What a nanobody needs to fit a Streptomyces GIY-YIG nuclease

A helical tryptophan, flanked in sequence by a valine and a nearby aspartate, is the landmark of this site on a GIY-YIG nuclease family protein from Streptomyces. All structures and outcomes here were predicted by computation, and none was checked at the bench.

Target sequence: MAPWTEWVPLISADPPPSPGVYLARQAAGGPVVYVGVGAGARQGGGLRGRLRRYTSGKALVSGLGEGVFDRALADREWLSERLSEVESGRPMRAVQWGKASLVWADLHVCWALVAGQEEALALEKRVLAVQGIGW

Starting nanobody: QVQLQESGGGLVQAGGSLRLSCAASGSISRIYAAGWYRQAPGKQRELVAHSHKYTPPYYADSVKGRFTISRDNAKNTVYLQMNSLKPEDTAVYYCNAYIRLSNGGSGAYWGQGTQVTVSS

Predicted starting complex, target first:
């Protein structure tokens, strides 16, 4: 297992296309809110594919993406900004709303690389056993 | 295309001050978030200060009370005021920003870095 990386904004993250586990924390210095695995083949594979699915705005109803989108929809200021866009004749598509919710969330991530999917799932389980997760 | 350019680094004696600037160029509608990171030789890059539209400013414990992040939206520029500098603040400082473009798109950008060296 490689060491955990430093924390970076999720929207700026550029992880390798390798199997691994990521942590997401709320804001730059907040609590860890999510632990996830990237080990699949889609969108470049591994951690890269998993995180790009979120930052592309496509994962509105699953995993970290759903958690983010649901919370943004409950925020009055964020929703008011979306309403203003509609009123001005510039409605955004669902993917763009997804991306805007990630901006709102200000999540920061770090990751650890592992050899493969089995190792990633095992590490995720260990992290969940010791890490308080707010979502 | 958006480009971020850091400036204001250099050599300063311990106890001194520097102000770093990160100027964003291009067709920019808004800066949603910005941060300053630093990397010393042999160490991982670390977040030093973070400014975000929807959350309060963040500072690493090692710089809290000494460094201040701020923005001038009219100039599309992010600043890091660094006071009471210590030799352990020696590093390359990088600006990162998440920016909404005038055409409605958005993206994250990194600057090239500026060296800060604090002599004892």
């Amino acid at each position: 297992m490689a060491p955990w990386t430093e924390w970076v904004p999720l929207i700026s993250a550029d992880p390798p296309p390798s199997p691994g586990v990521y942590l997401a924390r709320q804001a730059a210095g907040g609590p860890v809110v999510y632990v996830g695995v990237g080990a699949g083949a889609r969108q470049g594979g591994g951690l890269r594919g998993r995180l790009r699915r979120y930052t592309s705005g496509k994962a509105l109803v699953s995993g970290l993406g759903e958690g983010v989108f649901d919370r943004a929809l409950a925020d009055r200021e964020w929703l008011s900004e979306r309403l203003s866009e509609v009123e001005s004749g510039r409605p955004m598509r669902a993917v763009q709303w997804g991306k805007a919710s990630l901006v709102w969330a200000d999540l920061h991530v770090c990751w650890a690389l592992v050899a493969g999917q089995e190792e990633a799932l095992a590490l995720e389980k260990r992290v969940l056993a010791v890490q308080g997760i707010g979502w | 295309q958006v480009q971020l350019q850091e400036s204001g680094g250099g050599l300063v004696q311990a106890g001194g001050s520097l102000r770093l600037s990160c100027a964003a160029s291009g067709s920019i509608s808004r800066i949603y978030a910005a941060g300053w990171y630093r990397q010393a030789p042999g160490k991982q890059r670390e977040l030093v200060a973070h400014s975000h539209k929807y959350t309060p400013p963040y500072y690493a414990d090692s710089v809290k009370g000494r460094f201040t992040i701020s923005r001038d939206n009219a100039k599309n520029t992010v600043y890091l005021q660094m006071n009471s500098l210590k030799p352990e603040d020696t590093a390359v400082y990088y600006c990162n920003a998440y920016i909404r473009l005038s055409n409605g798109g958005s993206g994250a950008y990194w600057g090239q870095g500026t060296q800060v060296t604090v002599s004892s």

Numbering is sequential along each chain, rather than by an antibody scheme. Each mutant was compared with the template, meaning the best design up to that point.

Mutant 1. With Thr55→Ile in CDR2, predicted affinity fell. Thr55 had hydrogen-bonded to the target's Asp106 and rested against it, whereas the mutant gave no reliable pose. Isoleucine keeps the branched shape without the hydroxyl, so the carboxylate probably lost a useful partner.

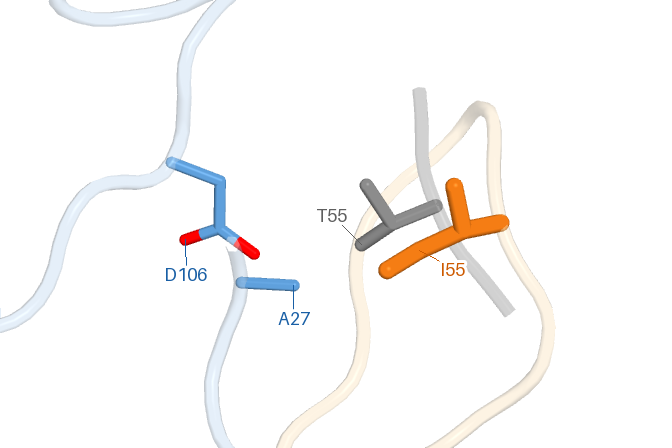
Thr55→Ile overlaid on the template's pose near target Ala27 and Asp106, with the old side chain gray, the new one orange and target residues blue. Each close-up shows one of several predicted models, with close polar atoms joined by dashes; a bond that most other predictions lack is treated as absent in the text.

Mutant 2. Tyr54→Met, also in CDR2, was predicted to destabilize the complex. The tyrosine had lain against target Glu77 and Trp104 and hydrogen-bonded to Glu81. The mutant could not be placed confidently, perhaps because methionine offers neither a flat ring nor a hydroxyl.

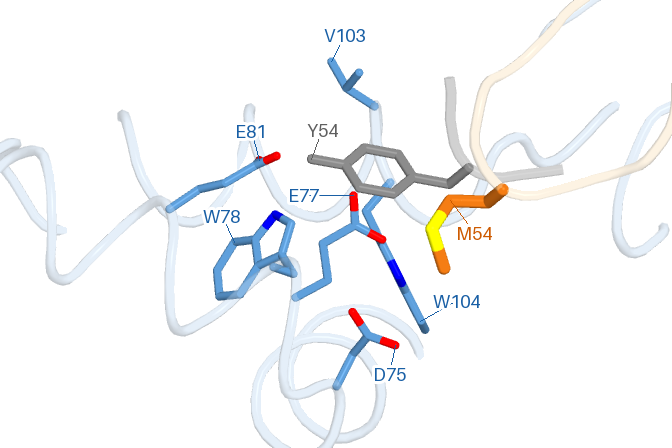
Tyr54→Met overlaid on the template's pose, with target Glu77, Trp78, Glu81 and Trp104.

Mutant 3. Tyr54→Asn together with Tyr98→Trp in CDR3 lowered predicted affinity. Asparagine is probably too short to reach both target Trp104 and Glu81, while tryptophan adds bulk where Tyr98 had met target Ile11 and Val103. The pose was uncertain, and either edit could have been responsible.

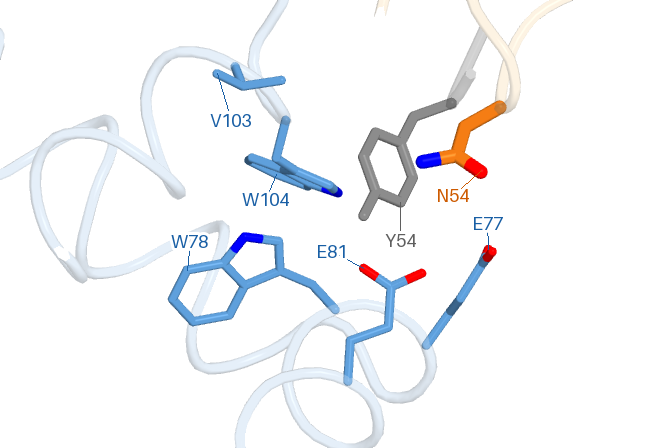
Tyr54→Asn overlaid on the template's pose, with target Glu77, Glu81 and Trp104.

Mutant 4. His52→Phe in CDR2 was expected to reduce affinity. His52 had hydrogen-bonded to the backbone of target Val103 and touched Trp104 and Asp106. No dependable pose emerged with phenylalanine, whose ring cannot donate that hydrogen bond.

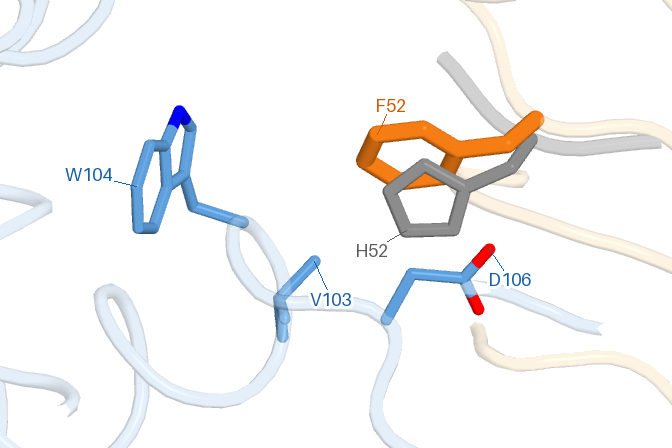
His52→Phe overlaid on the template's pose, with target Val103, Trp104 and Asp106.

Mutant 5. Predicted affinity was lower with Lys53→Ile in CDR2. The lysine had formed a salt bridge with target Glu81, and the mutant had no trustworthy pose. A branched, greasy residue may suit this acidic neighborhood poorly, though that does not show that a positive charge was required.

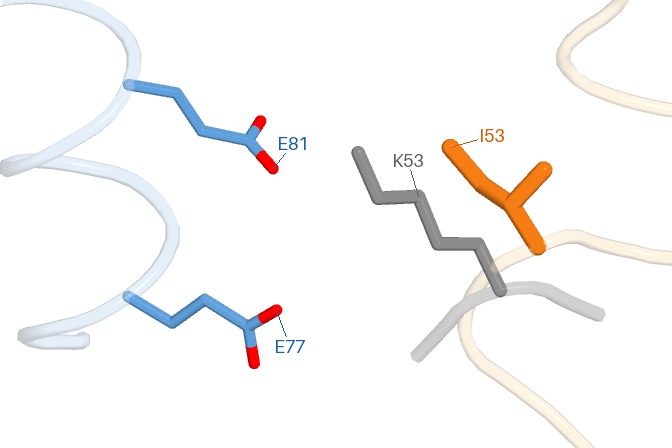
Lys53→Ile near target Glu77 and Glu81.

Mutant 6. Tyr98→Phe alone was predicted to destabilize the complex. Only a hydroxyl was removed, yet the pose became uncertain. Tyr98's contacts with target Ile11 and Val103 had been simple packing, so they do not explain this result.

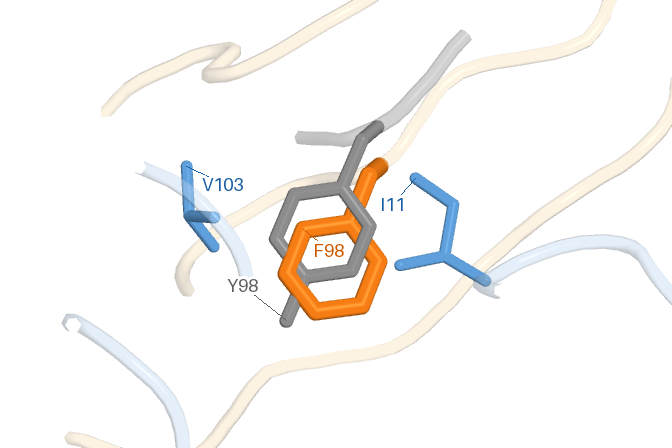
Tyr98→Phe beside target Ile11 and Val103.

Mutant 7. Pairing Lys53→Arg with Ala108→Asn in CDR3 made predicted affinity fall. Arginine kept the charge that had paired with target Glu81 but changed its shape, and asparagine enlarged a residue that had sat against target Ser12. With two edits and no reliable pose, the cause remained open.

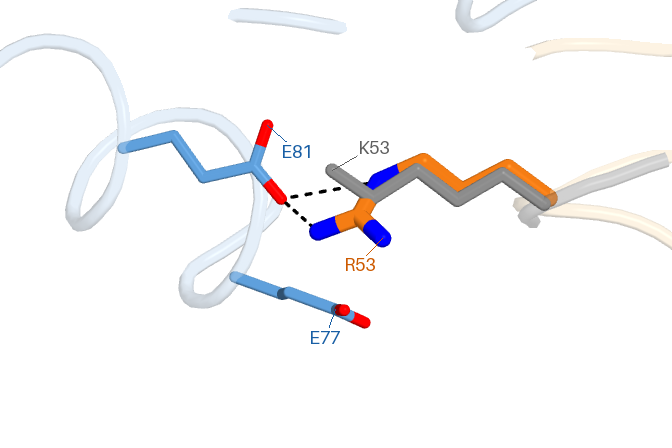
Lys53→Arg near target Glu77 and Glu81.

Mutant 8. With Tyr32→Asp in CDR1 and Gly105→Asp in CDR3, predicted affinity rose sharply. Asp32 still touched target Val103, as the tyrosine had. Gly105 had lacked a steady contact, but Asp105 formed a salt bridge with target Lys99. Elsewhere, the binder's His50 left Ala28, Asp106 and His108 and joined framework Leu47 against target Pro9, while the binder's Arg30 came near the like-charged Arg82. The new charge pair is a plausible contributor, although neither edit was tried alone. This mutant became the template.

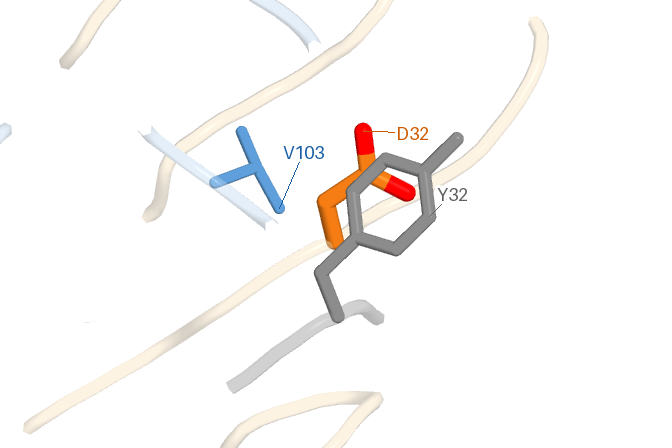
Tyr32→Asp beside target Val103.

Mutant 9. Tyr54→Phe plus Tyr98→Phe gave a much lower predicted affinity. Phe98 kept its packing on target Ile11 and Val103. Phe54 held on to Trp104 but lost Val103 and all contact with Glu81, including the hydrogen bond. The binder's Arg30 picked up Glu81, but Asp105 lost target Lys99, and Arg100 left target Met92 and approached the positive Arg90. The contacts point toward the missing hydroxyl at position 54, without isolating it.

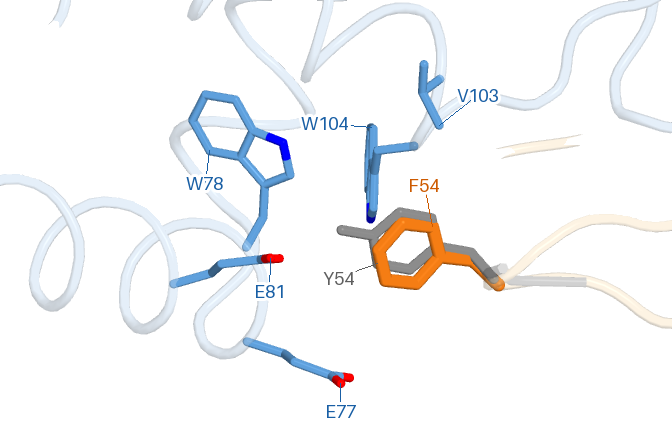
Tyr54→Phe among target Glu81, Val103 and Trp104.

Mutant 10. Lys53→Asn and Tyr58→Ser, both in CDR2, were expected to enhance affinity. Asn53 gave up the salt bridge to target Glu81 and found no steady partner, and Ser58 only grazed target Ala28, where the tyrosine had packed. Meanwhile, the binder's Arg30 paired with Glu81, and His50 regained its hydrogen bond to Asp106 and its contact with His108. His52 and Tyr54 lost packing on Val103, and the Asp105 bridge to Lys99 dropped out. The smaller residues may have let CDR2 settle differently, but this mixed exchange does not clearly explain the gain. Both edits were carried forward.

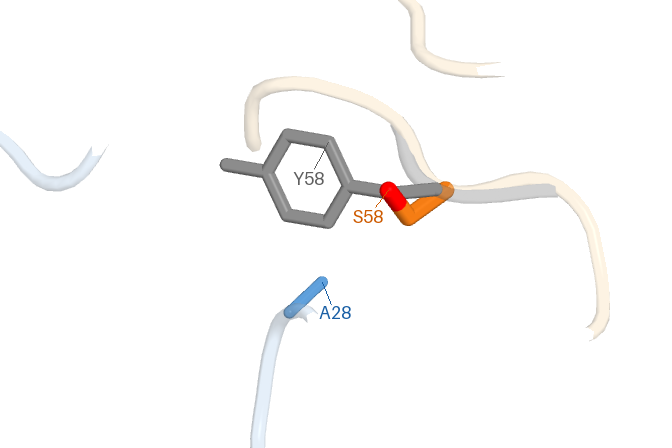
Tyr58→Ser beside target Ala28.

Mutant 11. Predicted affinity was higher again after His52→Asn. Asparagine kept the hydrogen bond to the target's Val103 backbone and added one to Asp106, while giving up contact with Trp104. A compact amide seems well suited to serving both polar partners. The binder's Tyr37 also gained a hydrogen bond to Ser12 and Tyr54 returned to Val103, although Arg30 lost Glu81 and His50 lost His108. This became the new template.

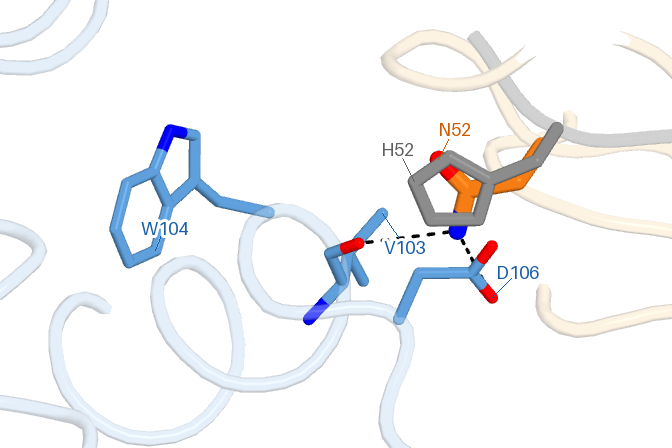
His52→Asn among target Val103, Trp104 and Asp106.

Mutant 12. Asn52→Asp with Thr55→Ser was predicted to destabilize the complex severely. Both original residues had hydrogen-bonded to target Asp106, and the mutant could not be positioned with confidence. Serine retains a hydroxyl, whereas aspartate brings a negative charge next to another, making it the likelier culprit.

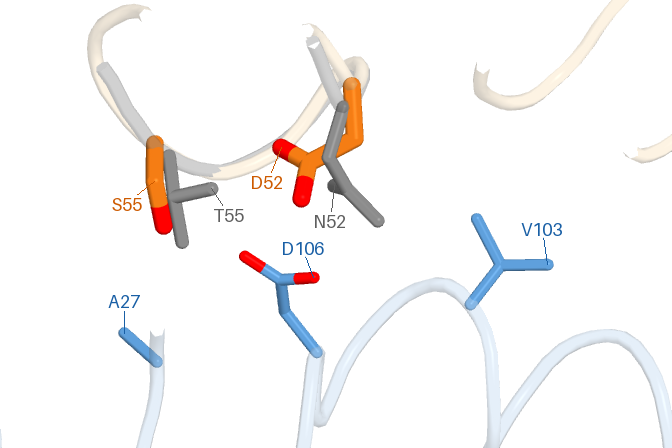
Asn52→Asp and Thr55→Ser overlaid on the template's pose, with target Ala27, Val103 and Asp106.

Mutant 13. Arg100→Asn in CDR3 left predicted affinity about the same. Arginine had formed a salt bridge with target Glu85 and packed on Met92, but also sat close to the positive Arg82. Asparagine made no lasting contact, so attraction and repulsion may have been lost in similar measure. The template kept Arg100.

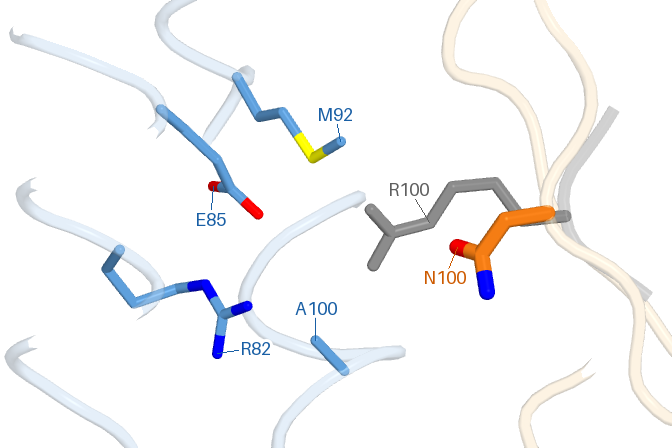
Arg100→Asn near target Arg82, Glu85 and Met92.

Mutant 14. Predicted affinity fell steeply with Asp32→Gly and, in CDR3, Gly104→Asp. Gly32 hardly reached target Val103. Position 104 traded its backbone hydrogen bond to target Gln96 for one to Lys99 and gained a salt bridge with Arg93, while the binder's Tyr37 lost Ser12. Adding one glycine and removing another may have disturbed the loops more than the new bridge could offset, but the two effects cannot be separated.

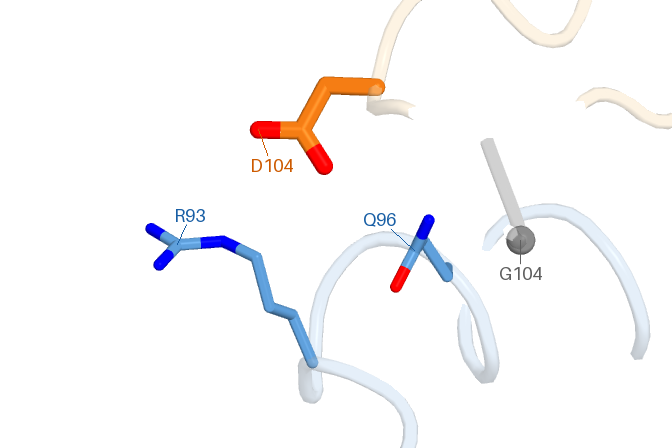
Gly104→Asp near target Arg93 and Gln96, with the template overlaid on the new pose.

Mutant 15. Tyr98→Phe, made alone on the current template, left predicted affinity essentially unchanged. The ring still lay against target Ile11 and Val103 and now also touched Lys99. The hydroxyl therefore looked dispensable here, unlike in mutant 6, which suggests that its value depended on the rest of the binder. It also strengthens the suspicion that Tyr54→Phe was the costly edit in mutant 9. Tyr98 was retained.

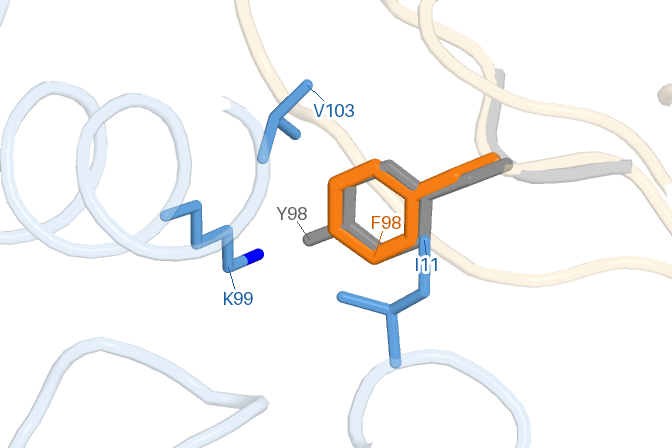
Tyr98→Phe beside target Ile11, Lys99 and Val103.

Mutant 16. Asn52→Asp by itself was expected to reduce affinity greatly. The nanobody adopted a different pose, with Asp52 against the target's Val32 instead of hydrogen-bonded to Val103 and Asp106. Aspartate is nearly the size of asparagine, so the likely problem was replacing a donor with a charge that Asp106 repels. This edit alone could account for mutant 12.

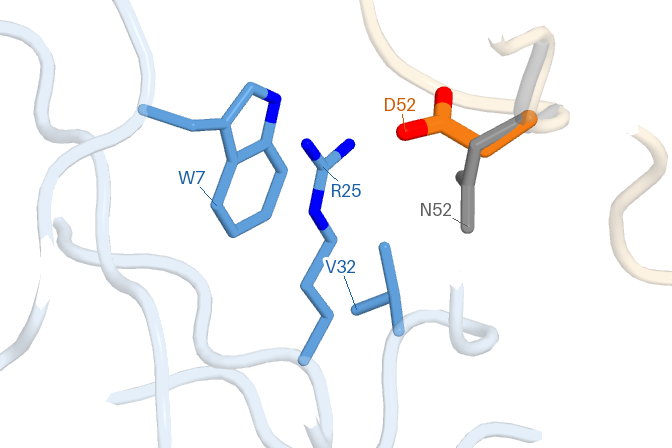
Asn52→Asp near target Trp7, Arg25 and Val32, with the template overlaid on the new pose.

Mutant 17. With Asn52→Trp, predicted affinity was far lower. No convincing pose was found. Tryptophan does carry a donor, but its large ring probably could not fit where asparagine had linked the target's Val103 backbone and Asp106.

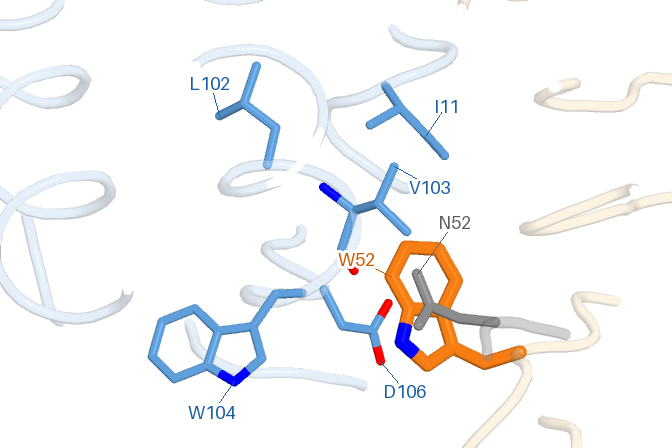
Asn52→Trp among target Val103, Trp104 and Asp106.

The best design overall was mutant 11, carrying Tyr32→Asp, His52→Asn, Lys53→Asn, Tyr58→Ser and Gly105→Asp. Its predicted affinity was far higher than that of the starting nanobody, and its interface was modelled confidently, with the salt bridge from Asp105 to target Lys99 present again.

Final nanobody: QVQLQESGGGLVQAGGSLRLSCAASGSISRIDAAGWYRQAPGKQRELVAHSNNYTPPSYADSVKGRFTISRDNAKNTVYLQMNSLKPEDTAVYYCNAYIRLSNGDSGAYWGQGTQVTVSS

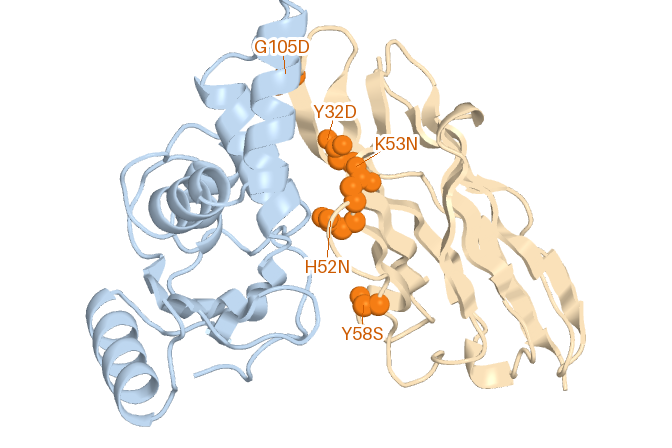
The whole final complex, with the target pale blue, the binder pale orange and side chains that differ from the start as orange spheres.

The predictions favor a binder that surrounds target Asp106 with hydrogen-bond donors, here His50, Asn52 and Thr55. Binder position 52 did best with a small neutral amide that also reached the Val103 backbone. Position 54 favored tyrosine, with its ring against target Val103 and Trp104 and its hydroxyl on Glu81. At 98, an aromatic ring covered target Ile11 and Val103, and tyrosine was the safer choice across templates.

Around that core, the predictions favor aspartates at binder positions 32 and 105, the latter facing target Lys99, and smaller polar residues at 53 and 58, though each was supported only as a pair. Arg100 was replaceable despite its salt bridge. The changes to avoid are an acid or a bulky hydrophobic ring at 52, isoleucine at 53 or 55, loss of the tyrosine at 54, and glycine at 32 combined with aspartate at 104.